Client: What is the target, and where does the binder sit?

Consultant: It is a bacterial DUF4286 family protein, possibly just one domain of it. The binder, a nanobody, lies against an arginine-rich helix and the edge of a neighboring strand. All structures and binding outcomes here are computed, not measured.

Client: Here are the sequences, numbered sequentially rather than by an antibody scheme.

Target: MSLYYIISCDAVPGEEENLDEFLSQRAVPFWVSQPGVRAVQVLGTILSDDSKRLIIIEVADLEDLERIQAQREHRHLRRQLLAYAGHATSQIYYTVAFVSAP

Starting binder: EVQLVESGGGLVQPGGSLRLSCTASGMISDLNEMGWYRQAPGNQRELAATITSDGSTEYADSVKGRFTISRDKNTVYLQMNSLKPEDTAVYYCHLIEYDEGGDGRSYWGQGTQVTVSS

In silico complex, binder last:
């Protein structure tokens, strides 16, 4: 059963394109390349005037997440994220329910 | 709200030195990182140097050996030696505060101009 590491952030005004470029060119490739990561999604909002992004990282277990977070490159990515976003929060989720539509 | 106050920029000849300083006002978390980014005209803002609250430092390759970052509590310093025209940029102080959960909030200074020219 996967865990979901979800990071929420907002771009500093005027940095929206730089944040999206960073997420697509640096953050996603880093996470998806890591052993134990099953998927990476980056979501934005619709019908709002914010620049909020959710980075959803599906990992096999907590040991994998902790190993990845201990890497020097992960610290570099977190610093760079906060250069384009003024605030970032995160939490680790497990699946309470899941059903696929036919 | 945290404010960053920068100083030390200016005009200097190639080979010269400058020292930048930045003080974070207010209460900041014990786990934090302060540093300097720079932006030349027509370029993206790039990291120059950073130092964590426990003293770990990191430098861009382009400044290694010439720039030294240091800190005293909530004040960070950037000693810039052997300056080159390529170092001409606006230098921005950057602070990241981390809480116990690892969440982060960042702050930027207004920037200070460094110009290296004859």
């Amino acid at each position: 059963m996967s865990l979901y590491y979800i990071i929420s952030c907002d771009a500093v005004p005027g940095e929206e394109e730089n944040l999206d470029e960073f997420l697509s060119q640096r953050a996603v490739p880093f996470w998806v390349s890591q052993p134990g990561v099953r998927a990476v999604q980056v979501l934005g909002t619709i019908l709002s005037d914010d620049s909020k992004r959710l980075i959803i990282i599906e990992v096999a277990d907590l040991e994998d997440l902790e190993r990845i977070q201990a890497q020097r490159e992960h610290r570099h990515l977190r610093r760079q994220l906060l250069a384009y976003a003024g605030h970032a929060t995160s939490q680790i989720y497990y699946t309470v329910a899941f059903v696929s539509a036919p | 709200e945290v404010q960053l106050v920068e100083s030390g920029g200016g005009l200097v000849q190639p080979g010269g030195s400058l020292r930048l300083s930045c003080t974070a006002s207010g209460m900041i978390s014990d786990l934090n990182e302060m540093g300097w980014y720079r932006q030349a005209p027509g370029n993206q803002r790039e990291l120059a140097a950073t130092i964590t609250s426990d003293g770990s430092t990191e430098y861009a390759d382009s400044v290694k050996g010439r720039f030294t970052i240091s800190r005293d509590k909530n004040t960070v310093y950037l000693q810039m030696n052997s300056l080159k025209p390529e170092d001409t940029a606006v230098y921005y102080c950057h602070l990241i505060e981390y809480d116990e959960g690892g969440d982060g909030r960042s702050y930027w200074g207004q920037g200070t101009q460094v110009t290296v020219s004859s």

What holds them together?

Consultant: Binder E33 and E58 form salt bridges with target R79, while framework Y37 and W108 rest on target A83. The binder's CDR3 loop runs from target R78 and L82 along G86 to S90. This design is our initial running best.

Client: Claim: the variant with E33D in CDR1 plus G102Y and S106A in CDR3 outbinds the running best. Agree or disagree?

Consultant: Disagree; it is predicted to bind worse. D33 keeps the R79 salt bridge and adds target R75. Y102 nestles among target Y5, I7, W31, H74, R78 and L81, while A106 loses serine's hydrogen bond to the L82 backbone. The added contacts bring no net gain, and no single change can be blamed.

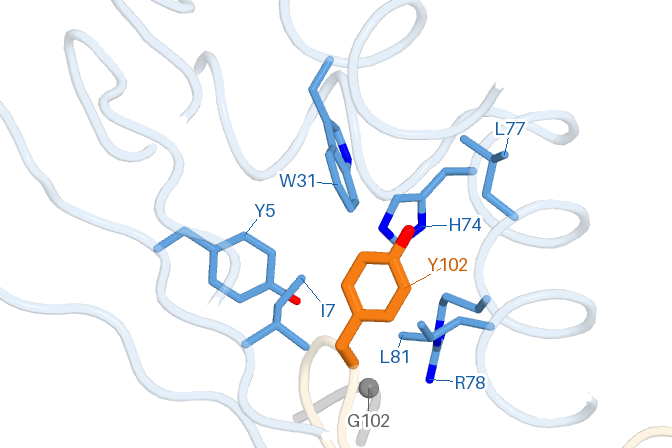
G102Y near target Y5, I7, W31 and R78, with the old binder overlaid on the new pose (old side chain gray, new orange, target residues blue). Throughout, dashed lines are the polar contacts of just the one model drawn; the text follows the consensus of the predictions, so the two can differ.

Client: Any binding benefit from R105Y in CDR3?

Consultant: No predicted benefit, no harm. Tyrosine lies against target H87 and hydrogen-bonds to it, as arginine does, which may explain the tie. The running best stands.

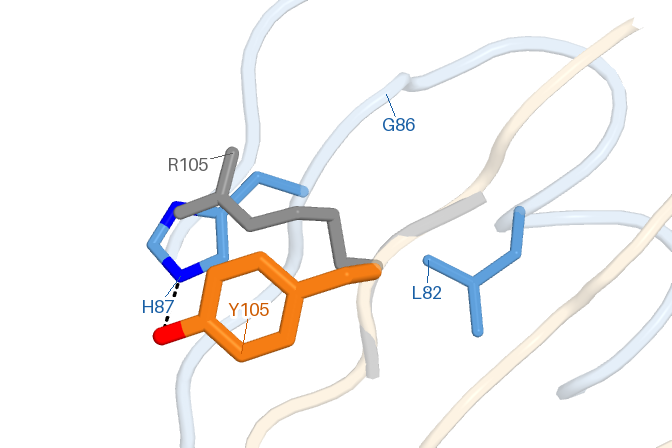
R105Y beside target G86 and H87.

Client: Does E33F weaken binding?

Consultant: Yes, it is predicted to. Phenylalanine cannot replace glutamate's salt bridge to target R79, a plausible cause, though the variant's placement is too uncertain to read contacts from.

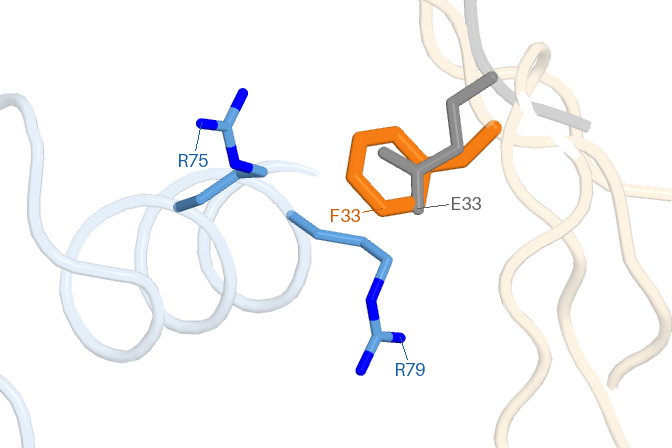
E33F with target R75 and R79.

Client: What's the binding verdict on S106Q?

Consultant: Unfavorable: much weaker predicted binding. Serine sits against target L82 and bonds to the backbone of L82 and G86. No reliable arrangement emerges with glutamine; a long polar side chain may fit that spot poorly.

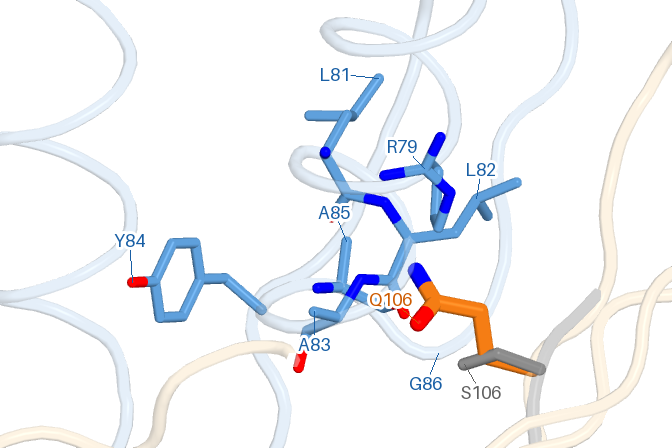
S106Q overlaid on the earlier design's pose, near target L82, A83 and G86.

Client: Is binding preserved with T57I in CDR2 plus G102Y and G104L in CDR3?

Consultant: No, it is reduced in the prediction. Binder position 57 loses its faint touch on target R72. Y102 trades the backbone bond to R78 for one to S90 and leans on Q91. L104 keeps the A88 backbone bond and meets R78 and L82, but binder D103 loses its contacts with T89 and the S90 backbone. The bulkier loop may sit less well along the strand.

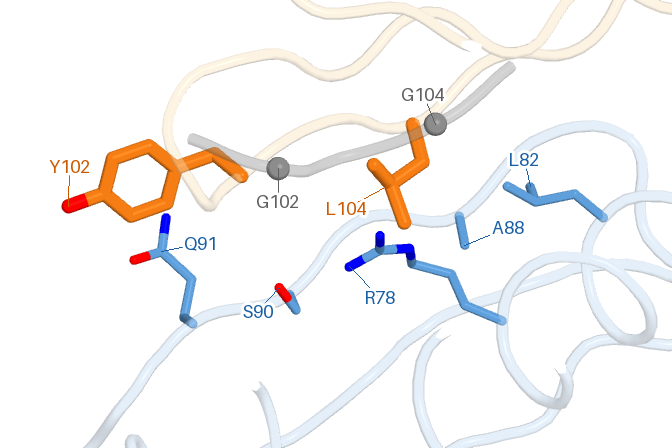
G104L and G102Y with target R78, L82, A88, S90 and Q91.

Client: Claim: G102P, R105N and S106P together improve binding. Agree or disagree?

Consultant: Disagree; predicted binding is far worse, with no dependable pose. Proline restricts the backbone and lacks an amide hydrogen, so it could disrupt the bonds that positions 102 and 106 make to target R78 and G86. Asparagine may also reach H87 less well.

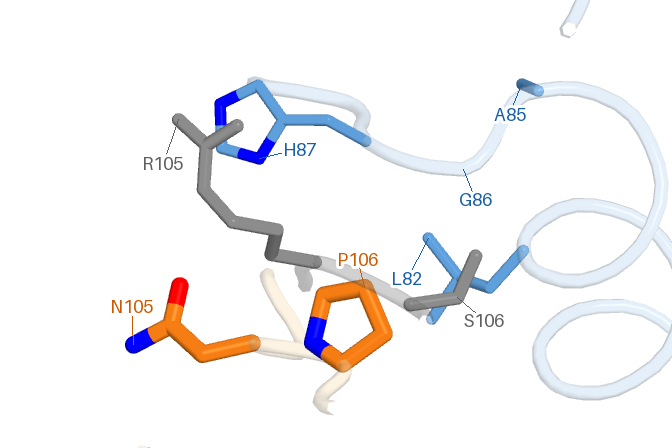
S106P and R105N near target L82, G86 and H87.

Client: Any benefit from S56Y in CDR2?

Consultant: Neither benefit nor harm is predicted. Serine only grazes target R75, whereas tyrosine rests on it and hydrogen-bonds to R72. These contacts don't explain the tie, and the change is not kept.

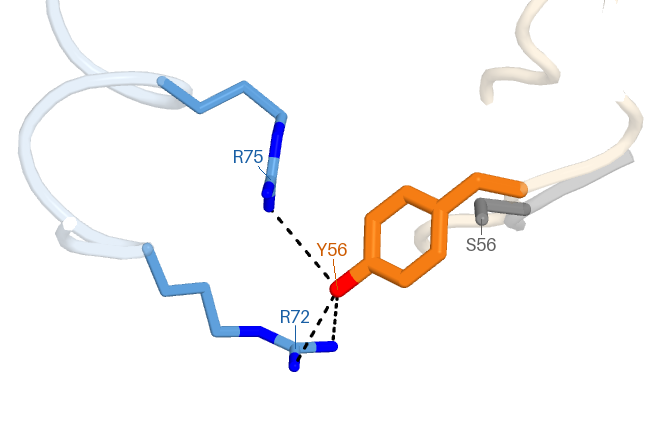
S56Y with target R72 and R75.

Client: Does S106D weaken binding?

Consultant: Yes, greatly, in the prediction, and the pose is unresolved. Replacing serine with aspartate would put a charge against nonpolar target L82 and nearby backbone carbonyls, probably a costly place to shed water.

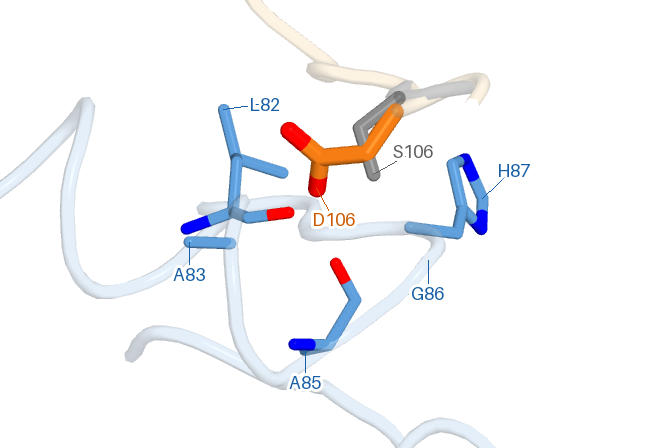
S106D overlaid on the earlier design's pose, near target L82, A83 and G86.

Client: What's the verdict on S106I?

Consultant: Favorable: stronger predicted binding, making this the running best. Isoleucine gives up serine's hydrogen bond to target L82, but keeps the G86 backbone bond and presses against both residues. Nonpolar contact seems worth more here than the lost bond.

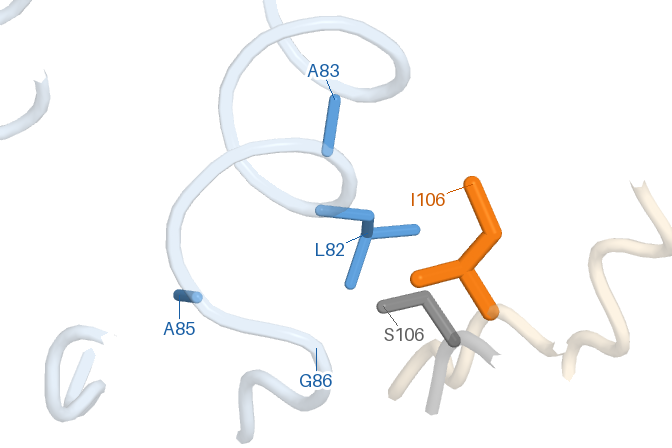
S106I with target L82, A83 and G86.

Client: Is binding preserved with T57N in CDR2 plus I96V and R105Y in CDR3?

Consultant: Preserved and improved, by prediction, so all three carry forward. Position 57, previously without a steady contact, gains a backbone bond to target R72. The smaller V96 stays on R79 but leaves L82, and Y105 lies on H87 without arginine's hydrogen bond. Binder E33 and Y37 also gain contacts along the helix. R105Y alone made no difference in the starting design, and the credit here cannot be divided.

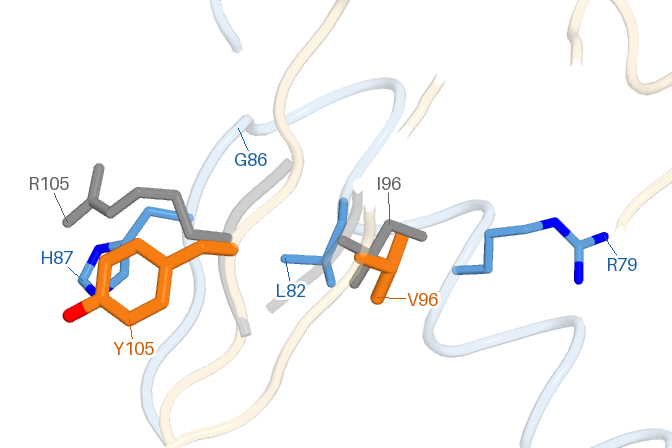
R105Y and I96V with target R79, L82 and H87.

Client: Claim: T50Q in CDR2 with Y105N and I106T in CDR3 beats the running best. Agree or disagree?

Consultant: Disagree; it is expected to bind far worse, and its pose is uncertain. Binder T50 only brushes target R79, but Y105 covers H87, and I106 covers L82, A83 and G86. Smaller, more polar replacements for those two may forfeit that packing.

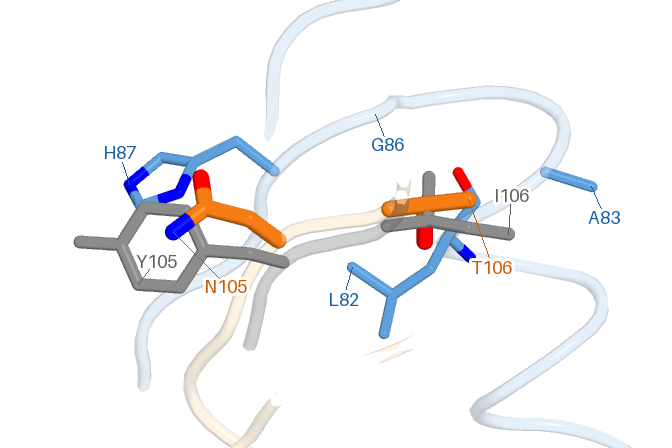
I106T and Y105N near target L82, A83, G86 and H87.

Client: Any benefit from G102D?

Consultant: Yes, a predicted benefit, and it joins the running best. Glycine offers only backbone bonds, to target R78 and S90. Aspartate bonds through its backbone to Y5 and S90, hydrogen-bonds through its side chain to Y5, Q69 and H74, and fits against Y5, I7 and R78. Binder D99 and G101 pick up backbone bonds to R78. A compact carboxylate appears well matched to this pocket's hydrogen-bond donors.

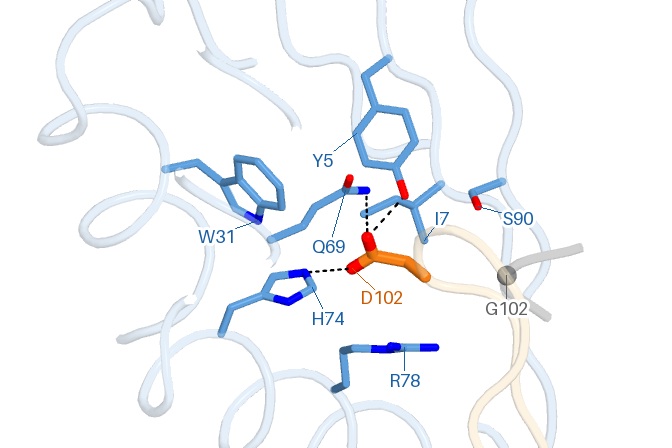
G102D with target Y5, Q69, H74, R78 and S90, the old binder overlaid on the new pose.

Client: Does T52W in CDR2, with G101L and D103L in CDR3, weaken binding?

Consultant: Yes, sharply, according to the prediction. W52 extends threonine's contact with target R75 to H76, but L101 loses the backbone bond to R78. L103 gains packing on I7, R78, A88 and S90 while losing aspartate's hydrogen bonds to S90, and binder D102 loses its backbone bond to Y5. The added bulk probably fails to repay the disturbed polar network.

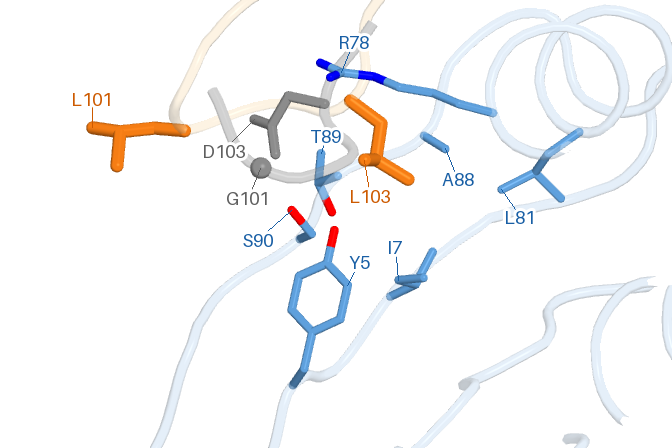
D103L and G101L with target I7, R78, A88 and S90.

Client: What's the verdict on Y98F, G104Q and Y105E, all in CDR3?

Consultant: Unfavorable: far weaker predicted binding, without a trustworthy pose. Binder Y98, which lies on target R75 and R78, loses only a hydroxyl. Glutamine adds bulk where G104 pairs with the A88 backbone, and glutamate removes the ring on H87. Any of these could contribute.

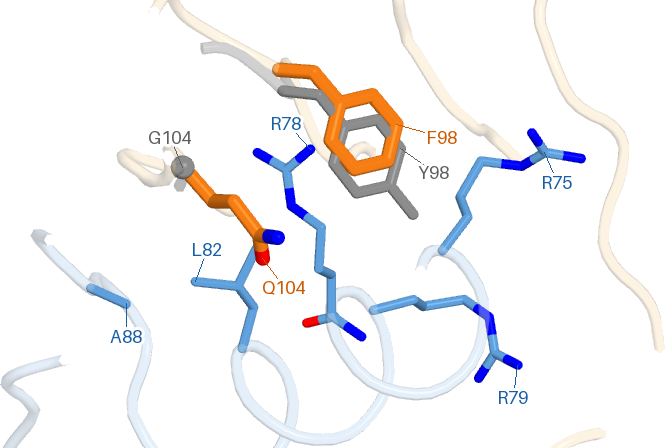
Y98F and G104Q overlaid on the earlier design's pose, near target R75, R78 and A88.

Client: Is binding preserved with D102Y?

Consultant: No, the prediction has it greatly reduced. Tyrosine still touches target Y5 and bonds to Q69 and S90, but the hydrogen bonds to Y5 and H74 disappear, along with packing on I7 and R78. This suggests that the pocket rewards aspartate's particular fit rather than size.

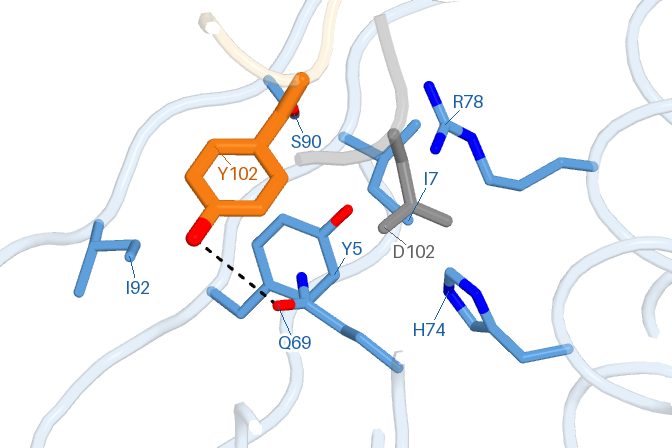
D102Y with target Y5, Q69, H74 and S90.

Client: Claim: D99S, G104R and I106T in CDR3 make a better binder. Agree or disagree?

Consultant: Disagree; computed binding is far worse, and the model cannot place it reliably. Binder D99 bonds to target R78 through its backbone, which serine could also do. Arginine at 104 might crowd or repel R78, and threonine at 106 offers L82 less nonpolar surface, but neither change is isolated.

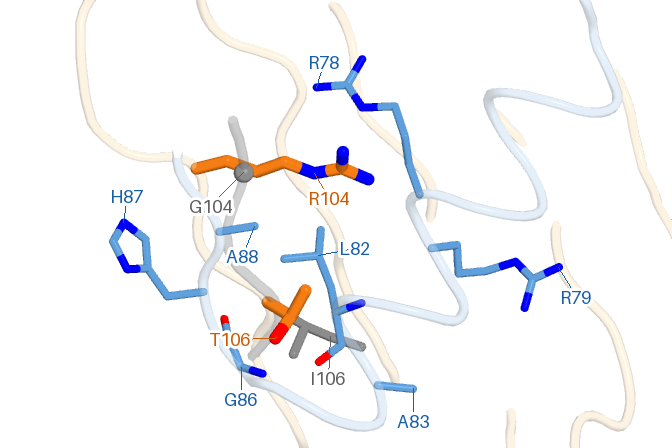
G104R and I106T overlaid on the earlier design's pose, near target R78, L82 and A88.

Client: Any benefit from G104Y?

Consultant: None; it is a large predicted liability, and no convincing pose emerges. Glycine pairs backbone to backbone with target A88. Since the variants with leucine, glutamine or arginine here also fare worse, albeit alongside other changes, the loop may need glycine's small size or flexibility.

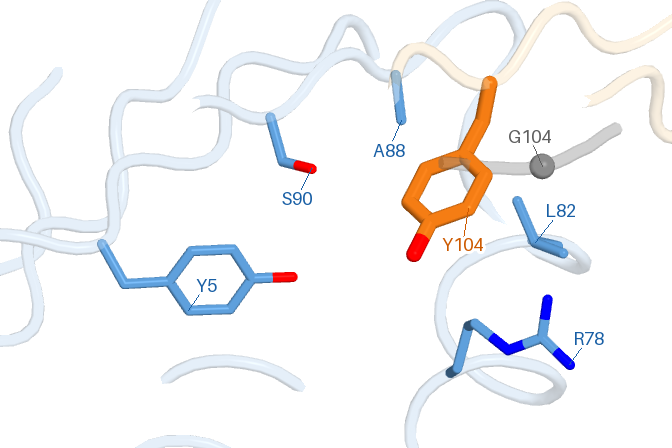
G104Y with target R78, L82, A88 and S90.

Client: Which design comes out best overall?

Consultant: The one carrying T57N, I96V, G102D, R105Y and S106I. It is predicted to bind far better than the start, and its interface is modelled with confidence.

Final binder: EVQLVESGGGLVQPGGSLRLSCTASGMISDLNEMGWYRQAPGNQRELAATITSDGSNEYADSVKGRFTISRDKNTVYLQMNSLKPEDTAVYYCHLVEYDEGDDGYIYWGQGTQVTVSS

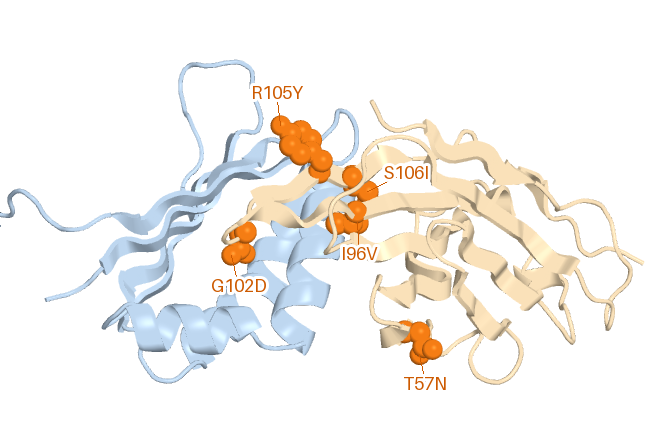
The whole final complex, with the target pale blue, the binder pale orange and side chains that differ from the start as orange spheres.

Client: So what does this target want from a binder?

Consultant: The predictions favor a CDR3 that follows the target strand closely, with backbone bonds to G86, A88 and S90. The clearest preferences are aspartate at binder position 102, facing target Y5, Q69 and H74, and isoleucine at 106, against L82, A83 and G86. Between them, the models favor glycine at 104 and, less certainly, aspartate at 103 for bonding to S90. Position 105 accepts tyrosine or arginine against H87.

Along the helix, they favor an acidic residue at binder 33 opposite target R79, supported by Y98 on R75 and R78 and by framework Y37 and W108 on A83.

They disfavor phenylalanine at 33, tyrosine at 102, bulk at 104, and glutamine or aspartate at 106. Extra contacts alone are a poor guide: predicted binding improves where a side chain matches its surroundings and leaves the loop's backbone pairing with the strand intact.